Student: The target is a flagellar motor switch protein FliG C-terminal domain-containing protein from Candidatus Levybacteria: MKHKHFYSHLIQSTDITLEIAELDIQKQERVNLLSLFEVNIHASVVSAVLDELSPEDKKIFLKHLSEGNHKKLWQHLNQKIKNANRKIENTIKRVKKELLEDIQEAKKLKKKSKSF
The starting antibody Fv is: VH: QVQLVQSGAEVKKPGSSVKVSCKASGGDLFYQPVSWVRQAPGQGLEWMGWILPIAGYANYAQKFQGRVIITADESSNTAYMELNSLKSEDTAVYYCAKRPDNDDRPRPPLSALLLDIWGQGTMVTVSS VL: DIVLTQTPLSLPVSLGDQASISCRSSQSLQSLLLLFYPHWYLQKPGQSPKLLIYKTSNRASGVPDRFSGSGSGTDFTLKISRVEAEDLGVYFCSQAVSLFQLTFGAGTKLELK

Backbone model:
């Protein structure tokens, strides 16, 4: 699960994991939530990259992505996108912030109701 | 303003397969979740699954697990739902549906299950 | 399994009446499911469903203010302050039953007496 994405070195998931552990939900639902978090980050990062690329470079990027060739993928991104690493990192931070806000809202609703 | 146009009605025999298409215009399916929902005659709505094409991720309702395949093709801006091993109980109108493409797009997972834009529906009849 | 129970299944009205439709979840929405508040849809005969209310109480674009939604926990309500002919049809509530699954209520048919 981890380390399968070209941006995995830019993710810190400890705070999300701790916040999800505090939810009164089943273990499988925690796993599902983490998986959906991973899907959301991936979609957002790929979208942010594609927004910066020409049509020709989109095809090249998607080819490298599908082949799992992270070295060539980063070489291409660094050639074509100014500050690619920073832009991807900022996208990940934004998505994490939004998901943390959703989790905090869920915790507030749990406090209003008795839970066993 | 996104519109979803589905393929035409089909009549199928039990045991066969059907593949319904859902083409988007005025927007791009690649970046957004697309759900499939069916409605048997005189009955309510039944969610079948969704795909998020940009992430290469599809998820299916347990009832349809193993029989349904949801895919998308970026170049044609079209999503597909294939249902295999058809039974008479699969006779229904099949809808594709998605959330709006507006700037205030809800973040997943909240947005994956909000169905604002619906295709016109595709009647699939399974009879001997 | 989480089941959404709508009541009534049929609601005969006169035009101008107030109408109230209930959607009850078989389980509390205080777990992972709190990420997906109930939505309400109207399906007119021969048409696709149309989103009316999302996240319990927010009206979708173009939905008149005579429609309102409320509720919490397991009990949710859609109200129509003055029924008009265009409001007739079948109303469905929906709810995420997990991050990967959606369920619908059986529907409430709003029809003339």
């Amino acid at each position: 699960m981890k380390h399968k994405h070209f941006y995995s070195h830019l993710i810190q998931s400890t705070d999300i994991t701790l916040e999800i552990a505090e939810l009164d939900i089943q273990k499988q639902e925690r796993v599902n939530l983490l998986s959906l978090f991973e899907v959301n980050i991936h979609a957002s990062v790929v979208s942010a990259v594609l927004d910066e690329l020409s049509p020709e470079d989109k095809k090249i990027f998607l080819k490298h992505l599908s082949e799992g060739n992270h070295k060539k993928l980063w070489q291409h991104l660094n050639q074509k996108i100014k500050n690619a690493n920073r832009k991807i990192e900022n996208t990940i931070k934004r998505v994490k912030k939004e998901l943390l806000e959703d989790i905090q809202e869920a915790k507030k609703l749990k406090k209003k109701s008795k839970s066993f | 303003q996104v519109q979803l146009v589905q393929s035409g009605a089909e009549v199928k025999k039990p045991g066969s397969s059907v593949k319904v298409s859902c083409k988007a215009s005025g927007g791009d399916l690649f970046y957004q979740p697309v759900s499939w929902v069916r409605q048997a005659p005189g009955q309510g709505l039944e969610w079948m699954g969704w795909i998020l094409p940009i992430a290469g991720y599809a998820n299916y309702a347990q009832k349809f697990q193993g029989r349904v395949i949801i895919t998308a093709d970026e170049s044609s801006n079209t999503a597909y739902m294939e249902l295999n091993s058809l039974k008479s109980e699969d006779t229904a109108v099949y809808y594709c549906a998605k959330r709006p493409d507006n700037d205030d797009r809800p973040r997943p997972p909240l947005s994956a299950l909000l169905l604002d834009i619906w295709g016109q529906g595709t009647m699939v009849t399974v009879s001997s | 399994d989480i089941v959404l129970t709508q009541t009534p299944l049929s609601l005969p009205v006169s035009l101008g009446d107030q109408a109230s439709i209930s959607c009850r979840s078989s389980q509390s929405l205080q777990s992972l499911l709190l990420l997906f508040y109930p939505h309400w849809y109207l399906q007119k005969p021969g048409q696709s469903p149309k989103l009316l209310i999302y996240k319990t109480s927010n009206r979708a674009s173009g939905v008149p203010d005579r429609f309102s939604g409320s509720g919490s926990g397991t009990d949710f309500t859609l109200k129509i302050s003055r029924v008009e002919a265009e409001d007739l049809g079948v109303y469905f509530c929906s709810q995420a039953v997990s991050l990967f699954q959606l369920t619908f209520g059986a529907g409430t048919k709003l029809e003339l007496k």
How does it sit?

Tutor: Mostly against helices. I mark its heavy and light chains H: and L:, each numbered sequentially; unprefixed residues are the target's. H:Tyr31 and H:Ile54 cover Ser47 and Leu50, the third heavy loop reaches Leu36, Asn40 and Glu98, and the light chain lies around Asn32 and Leu33. The structures and binding effects here may be plausible, but all are computed, not measured.

Student: The first trial puts serine in place of H:Asn102, which has no lasting contact, and phenylalanine in place of L:Leu32, which touches Ile25 and Leu33. What happens to affinity?

Tutor: It is predicted to stay about level, so the baseline stands. Serine makes no lasting contact either, and the ring only grazes Glu29 and Ala106, suggesting the leucine's packing is dispensable.

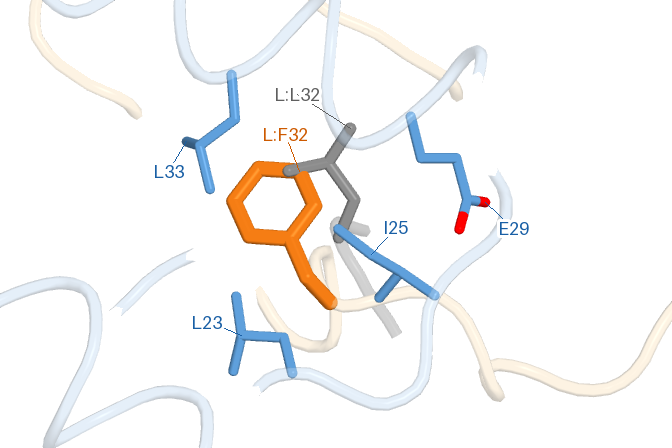
Phenylalanine in place of L:Leu32 near Ile25, Glu29 and Leu33, with the old side chain gray, the new orange and target residues blue. Throughout, dashed lines are the polar contacts of just the one model drawn; the text goes by what most predictions agree on, which may be fewer bonds.

Student: What do tyrosine in place of H:Pro109, which rests on Leu36, and lysine in place of L:Leu32 do to the complex's strength?

Tutor: Nothing notable in the model. The pose moves: tyrosine meets Leu36, Asn40 and Leu99 and hydrogen-bonds to Asp102, while lysine pairs with Glu105. Lost packing, including L:Leu34 on Leu109, may offset these gains.

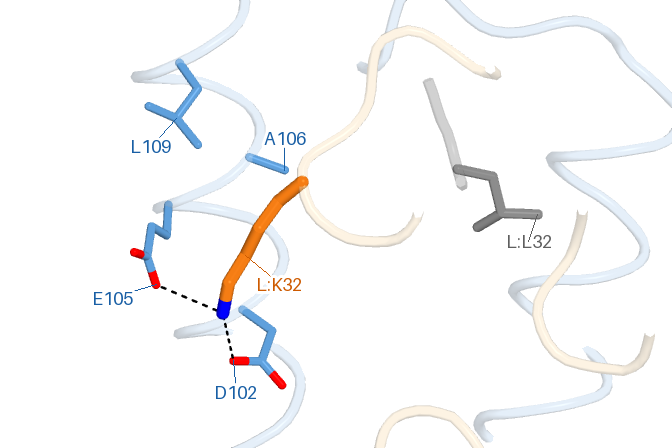
Lysine in place of L:Leu32 near Glu105 and Ala106, with the old binder laid onto the new pose.

Student: H:Ile54 covers Val46, Ser47 and Leu50; L:Ser31 brushes Glu29. Does affinity survive alanine in place of the first and arginine in place of the second?

Tutor: No, predicted affinity drops sharply, and no reliable pose emerges. Alanine may be too small for that largely hydrophobic patch, though arginine could also be responsible.

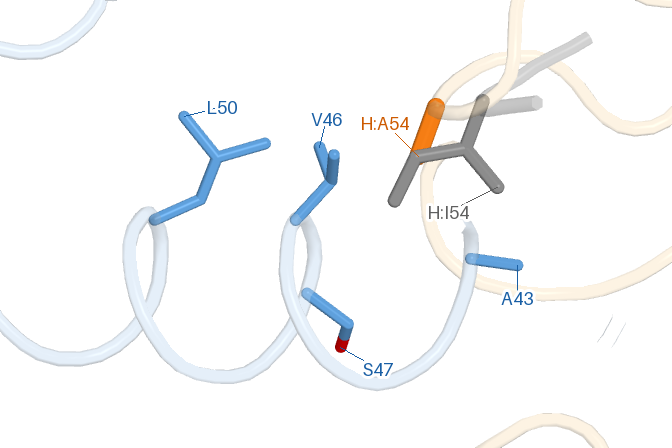
Alanine in place of H:Ile54 near Val46, Ser47 and Leu50.

Student: Is tyrosine in place of H:Arg107, the salt-bridge partner of Glu98, bad news alongside lysine in place of L:Ser31?

Tutor: Yes, predicted binding weakens, and the placement is uncertain. Tyrosine cannot supply the bridge's positive charge, but the lysine may also contribute.

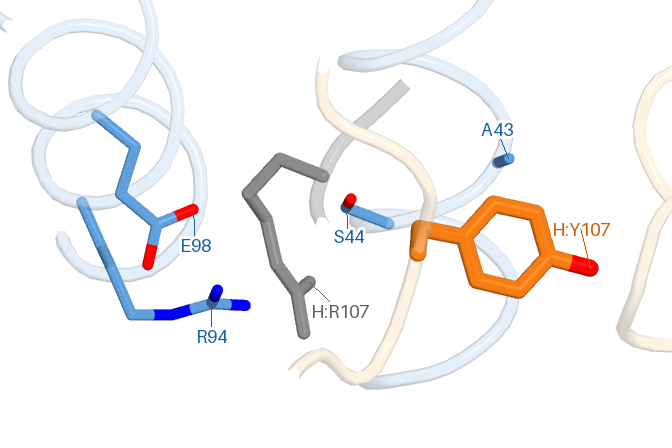
Tyrosine in place of H:Arg107 near Glu98, with the variant laid onto the earlier pose.

Student: How does binding shift with arginine in place of H:Tyr31 and valine in place of H:Ile54, both now against Ser47 and Leu50?

Tutor: Far upward in the prediction, making this the baseline. Arginine hydrogen-bonds to Ser47 and forms a salt bridge with Asp51, despite the like charge of Lys58 nearby. Valine fits against Ala43, Val46 and Ser47, and framework H:Glu74 now pairs with Lys58. Charge pairing beside compact packing probably helps, though neither mutation is tested alone.

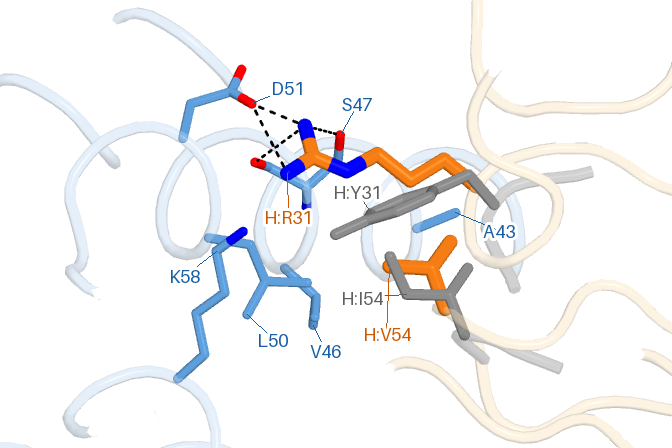
Arginine in place of H:Tyr31 and valine in place of H:Ile54, near Ala43, Val46, Ser47 and Asp51.

Student: L:Leu32 now touches Leu23, Ala106 and Lys107, while L:Leu29 has no stable partner. What do proline in place of L:Leu32 and methionine in place of L:Leu29 do to affinity?

Tutor: They leave it much the same, by prediction. Proline keeps only Ala106 and methionine finds no partner, so this edge seems tolerant.

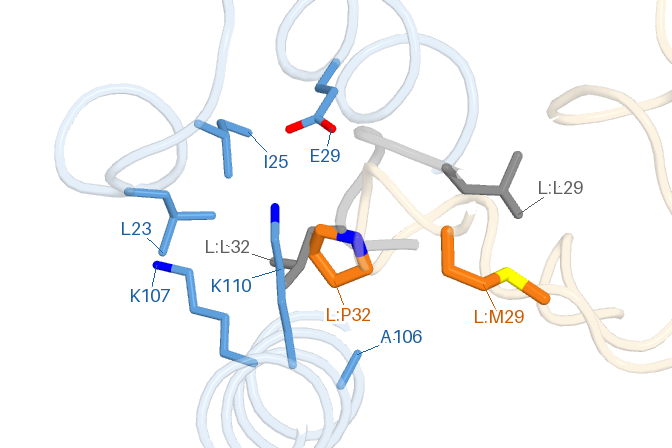
Proline in place of L:Leu32 and methionine in place of L:Leu29, near Leu23, Ala106 and Lys107.

Student: How strong is the complex with aspartate in place of H:Arg31, Asp51's partner, and tyrosine in place of L:Phe100, which contacts Ser35 and Leu36?

Tutor: Much weaker in the model, with no trustworthy pose. Aspartate would plausibly repel Asp51; the tyrosine hydroxyl's effect cannot be separated from that.

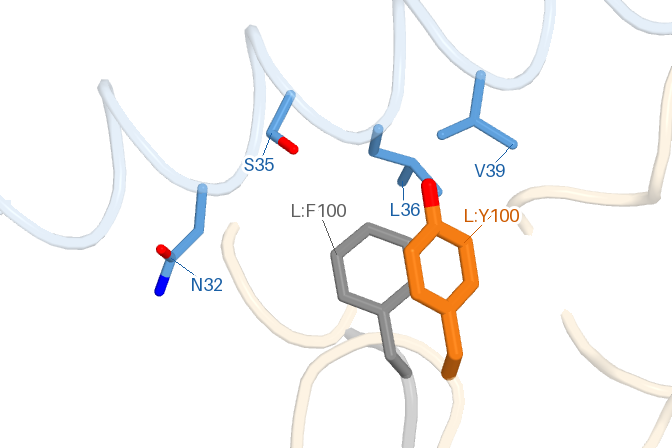
Tyrosine in place of L:Phe100 near Ser35 and Leu36.

Student: H:Leu110 lies against Leu36 and Asp102. Is affinity intact with histidine in place of it and glutamine in place of L:Leu32?

Tutor: No, it is expected to fall. The binder repositions, histidine holds no contact, and glutamine just skims Asp24 and Ile25. Since L:Leu32 tolerates other replacements, I suspect the lost hydrophobic cover on Leu36.

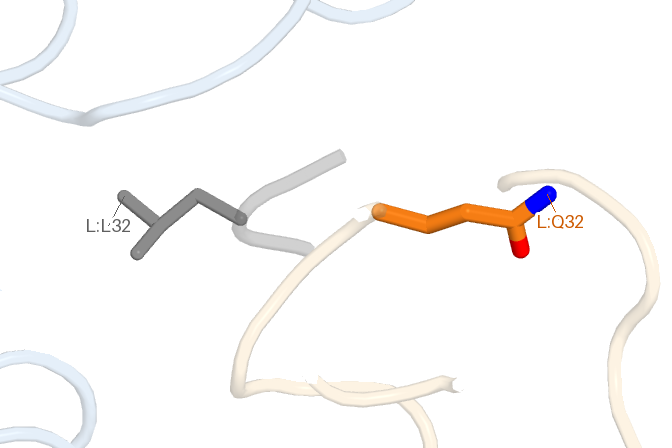
Glutamine in place of L:Leu32, with the old binder laid onto the new pose and no target residue close enough to draw.

Student: Does it hurt to put threonine in place of H:Arg31 and arginine in place of H:Tyr57, which sits on Val39?

Tutor: Yes, badly, according to the prediction. Threonine touches Val46 and Ser47 but offers Asp51 no charge, and the new arginine trades Val39 packing for a hydrogen bond to Ser35. Either loss could matter.

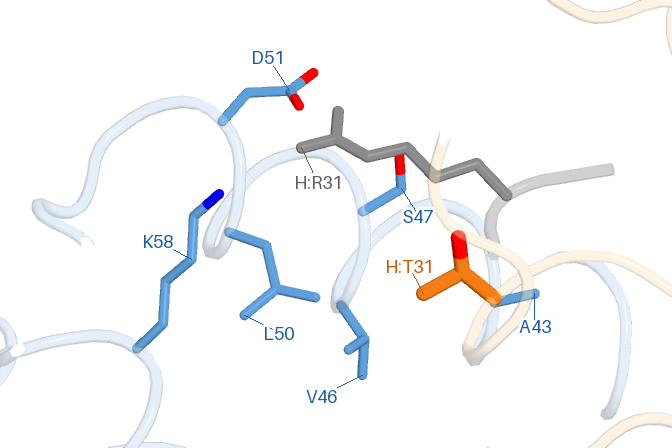
Threonine in place of H:Arg31 near Val46, Ser47 and Asp51.

Student: Which way does binding move with aspartate in place of H:Arg31 and isoleucine in place of H:Leu52, which contacts Ala43?

Tutor: Steeply downward in the model, without a dependable pose. Aspartate has now fared poorly with different partners, supporting repulsion from Asp51 without clearing the isoleucine.

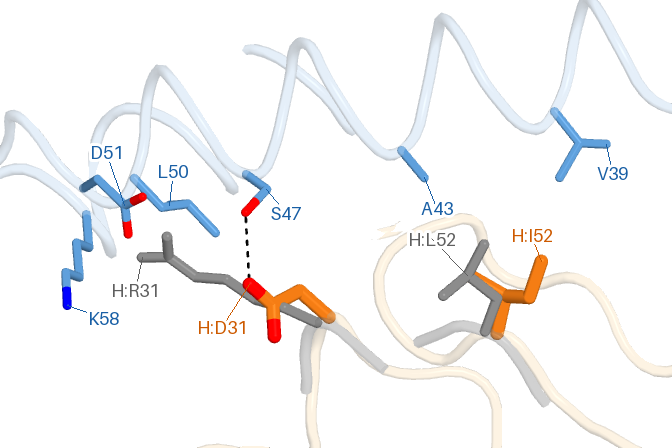
Aspartate in place of H:Arg31 and isoleucine in place of H:Leu52, near Ala43, Ser47 and Asp51.

Student: H:Phe30 leans on Leu50. What do isoleucine in place of it and phenylalanine in place of L:Leu32 do to affinity?

Tutor: They greatly reduce predicted affinity. The new ring finds Ile25 and Leu33, but isoleucine loses Leu50, and the H:Glu74 bridge disappears. Perhaps reaching Leu50 takes a larger side chain at H:30.

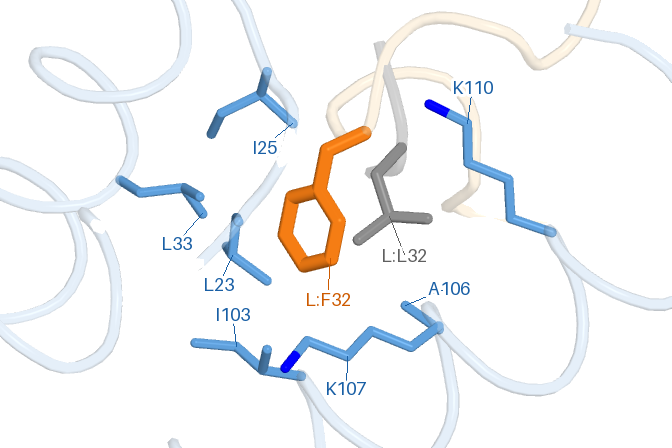
Phenylalanine in place of L:Leu32 near Ile25 and Leu33.

Student: And the complex's strength with that same light-chain mutation plus alanine in place of H:Pro108, which touches Asn40?

Tutor: No notable change is computed. Alanine hardly reaches Asn40, while phenylalanine settles among Leu33, Phe37, Asp102, Ile103 and Ala106. Its being tolerated here points toward H:Phe30 as the previous trial's costly loss.

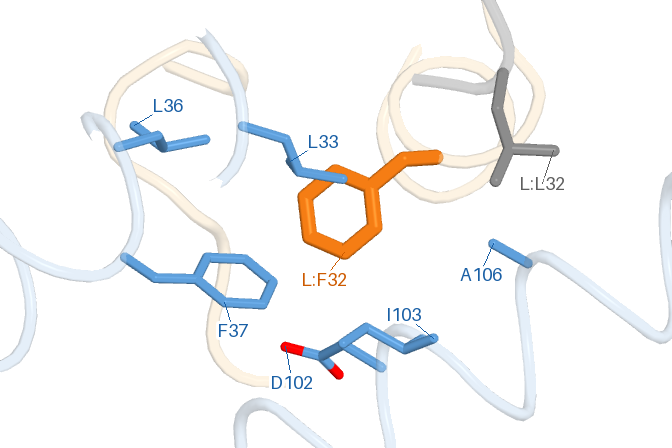
Phenylalanine in place of L:Leu32 near Leu33, Phe37 and Ile103, with the old binder laid onto the new pose.

Student: Does affinity hold with glycine in place of H:Arg31 and proline in place of H:Ala55, which rests on Ala43?

Tutor: No, modelled affinity drops. The pose changes, and both newcomers only graze the helix. H:Asp28 gains a salt bridge with Lys58, apparently too little to replace the Asp51 bridge and lost packing by H:Phe30 and H:Val54.

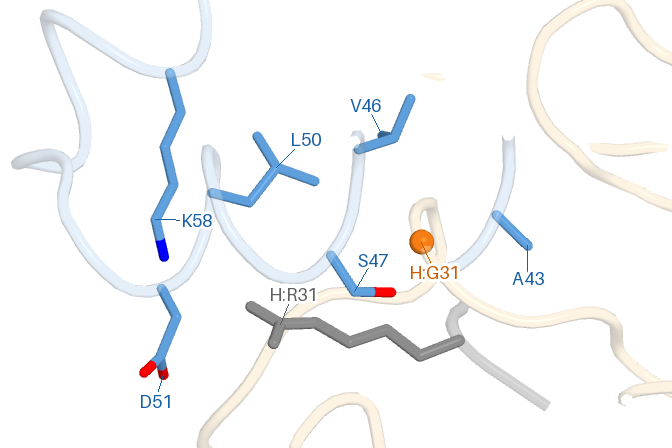
Glycine in place of H:Arg31 near Ser47, Leu50 and Asp51.

Student: Is it bad news to put leucine in place of H:Pro108, beside Asn40, and phenylalanine in place of L:Leu33, which touches the target's Leu33?

Tutor: No, it's good news for predicted binding, and becomes the baseline. Leucine contacts Leu36 and makes a backbone hydrogen bond to Asn40, while phenylalanine lies against Glu29. Extra hydrophobic reach and a backbone NH, which proline lacks, may help, but credit belongs to the pair.

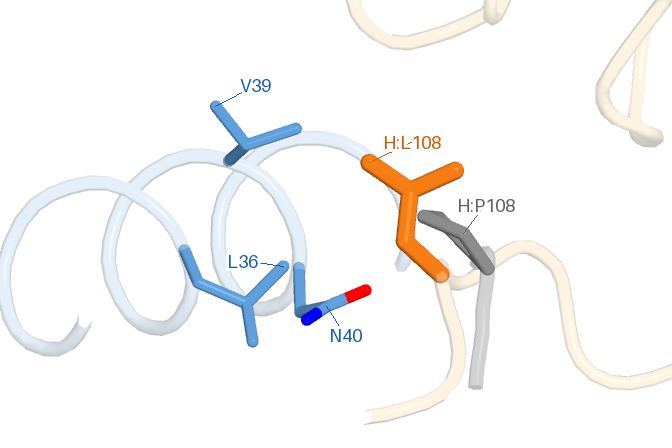
Leucine in place of H:Pro108 near Leu36, Val39 and Asn40.

Student: H:Asp28 has no persistent contact, and L:Leu32 now meets Leu23, Ile25 and Lys110. How does binding shift with serine in place of H:Asp28 and phenylalanine in place of L:Leu32?

Tutor: Downward, the model says. Serine stays unengaged and the ring contacts Leu23, Ile25, Leu33 and Ala106, which doesn't explain the drop. Elsewhere, H:Arg31's hydrogen bond to Ser47 and the H:Glu74 bridge vanish, possibly an indirect cost.

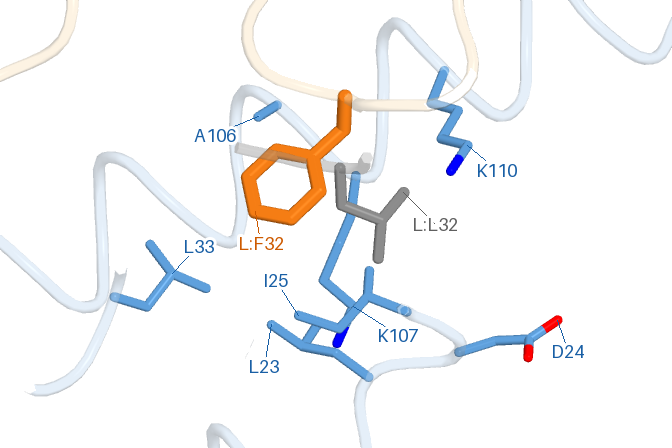
Phenylalanine in place of L:Leu32 near Leu23, Ile25, Leu33 and Ala106.

Student: What do glutamine in place of H:Arg31, still paired with Asp51, and valine in place of H:Ala55, still on Ala43, do to affinity?

Tutor: They cut predicted affinity severely. Glutamine touches Ser47 and hydrogen-bonds to Asp51, but a neutral amide may be a poor substitute for a charge. Valine adds contact with His42, and its bulk could also interfere.

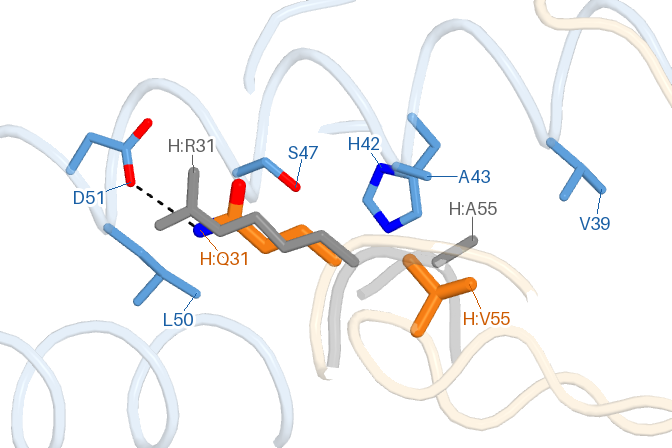
Glutamine in place of H:Arg31 and valine in place of H:Ala55, near His42, Ala43, Ser47 and Asp51.

Student: What happens to the complex with lysine in place of H:Leu108, which engages Leu36 and Asn40, and arginine in place of L:Ser31, which brushes Glu29?

Tutor: It is predicted to weaken. Lysine forms a salt bridge with Asp102 and arginine with Glu29, yet the leucine's contacts go, as does H:Pro106's with Ser47. The bridges seemingly cannot repay those losses.

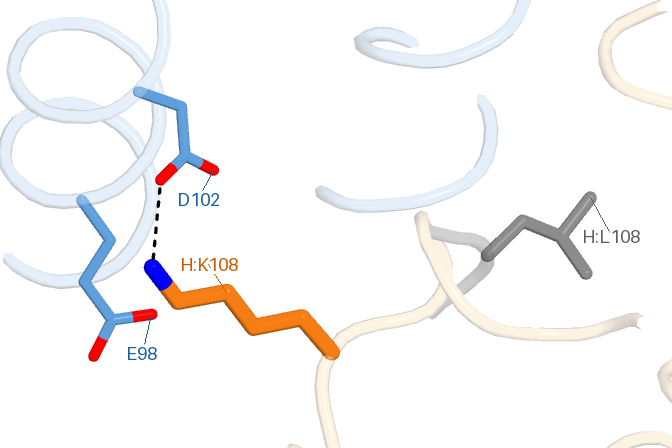
Lysine in place of H:Leu108 near Glu98 and Asp102, with the old binder laid onto the new pose.

Student: Which design is best overall?

Tutor: The baseline carrying H:Arg31, H:Val54, H:Leu108 and L:Phe33, predicted to bind far better than the start, with a confidently modelled interface: VH: QVQLVQSGAEVKKPGSSVKVSCKASGGDLFRQPVSWVRQAPGQGLEWMGWILPVAGYANYAQKFQGRVIITADESSNTAYMELNSLKSEDTAVYYCAKRPDNDDRPRLPLSALLLDIWGQGTMVTVSS VL: DIVLTQTPLSLPVSLGDQASISCRSSQSLQSLFLLFYPHWYLQKPGQSPKLLIYKTSNRASGVPDRFSGSGSGTDFTLKISRVEAEDLGVYFCSQAVSLFQLTFGAGTKLELK

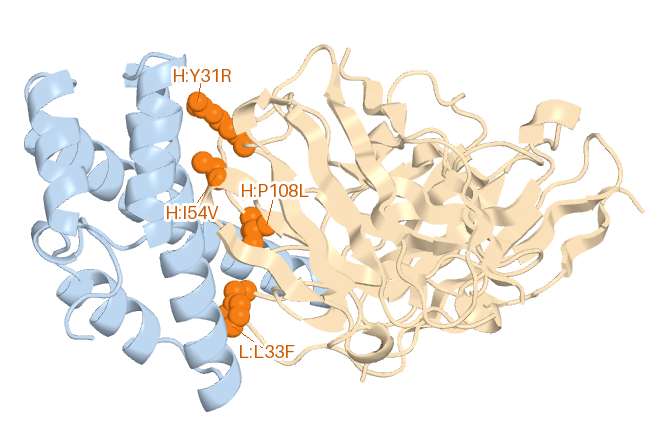
The final complex, target pale blue and binder pale orange, with side chains that differ from the start as orange spheres.

Student: So what does this target want?

Tutor: The predictions favor hydrophobic cover along the helical stretch from Leu36 to Leu50: H:Phe30 on Leu50, compact H:Val54 and H:Ala55 at Ala43, H:Tyr57 on Val39, and H:Leu108, H:Leu110 and L:Phe100 on Leu36. Around it they favor matched charges, especially H:Arg31 with Asp51, plus H:Arg107 with Glu98 and Asp102, and H:Glu74 with Lys58. L:32 accepts varied side chains.

With the caution that mutations came in pairs, they argue against acidic or neutral replacements for H:Arg31, alanine at H:54, positive charge at L:31, and giving up packing on Leu36 or Leu50, even for a new salt bridge.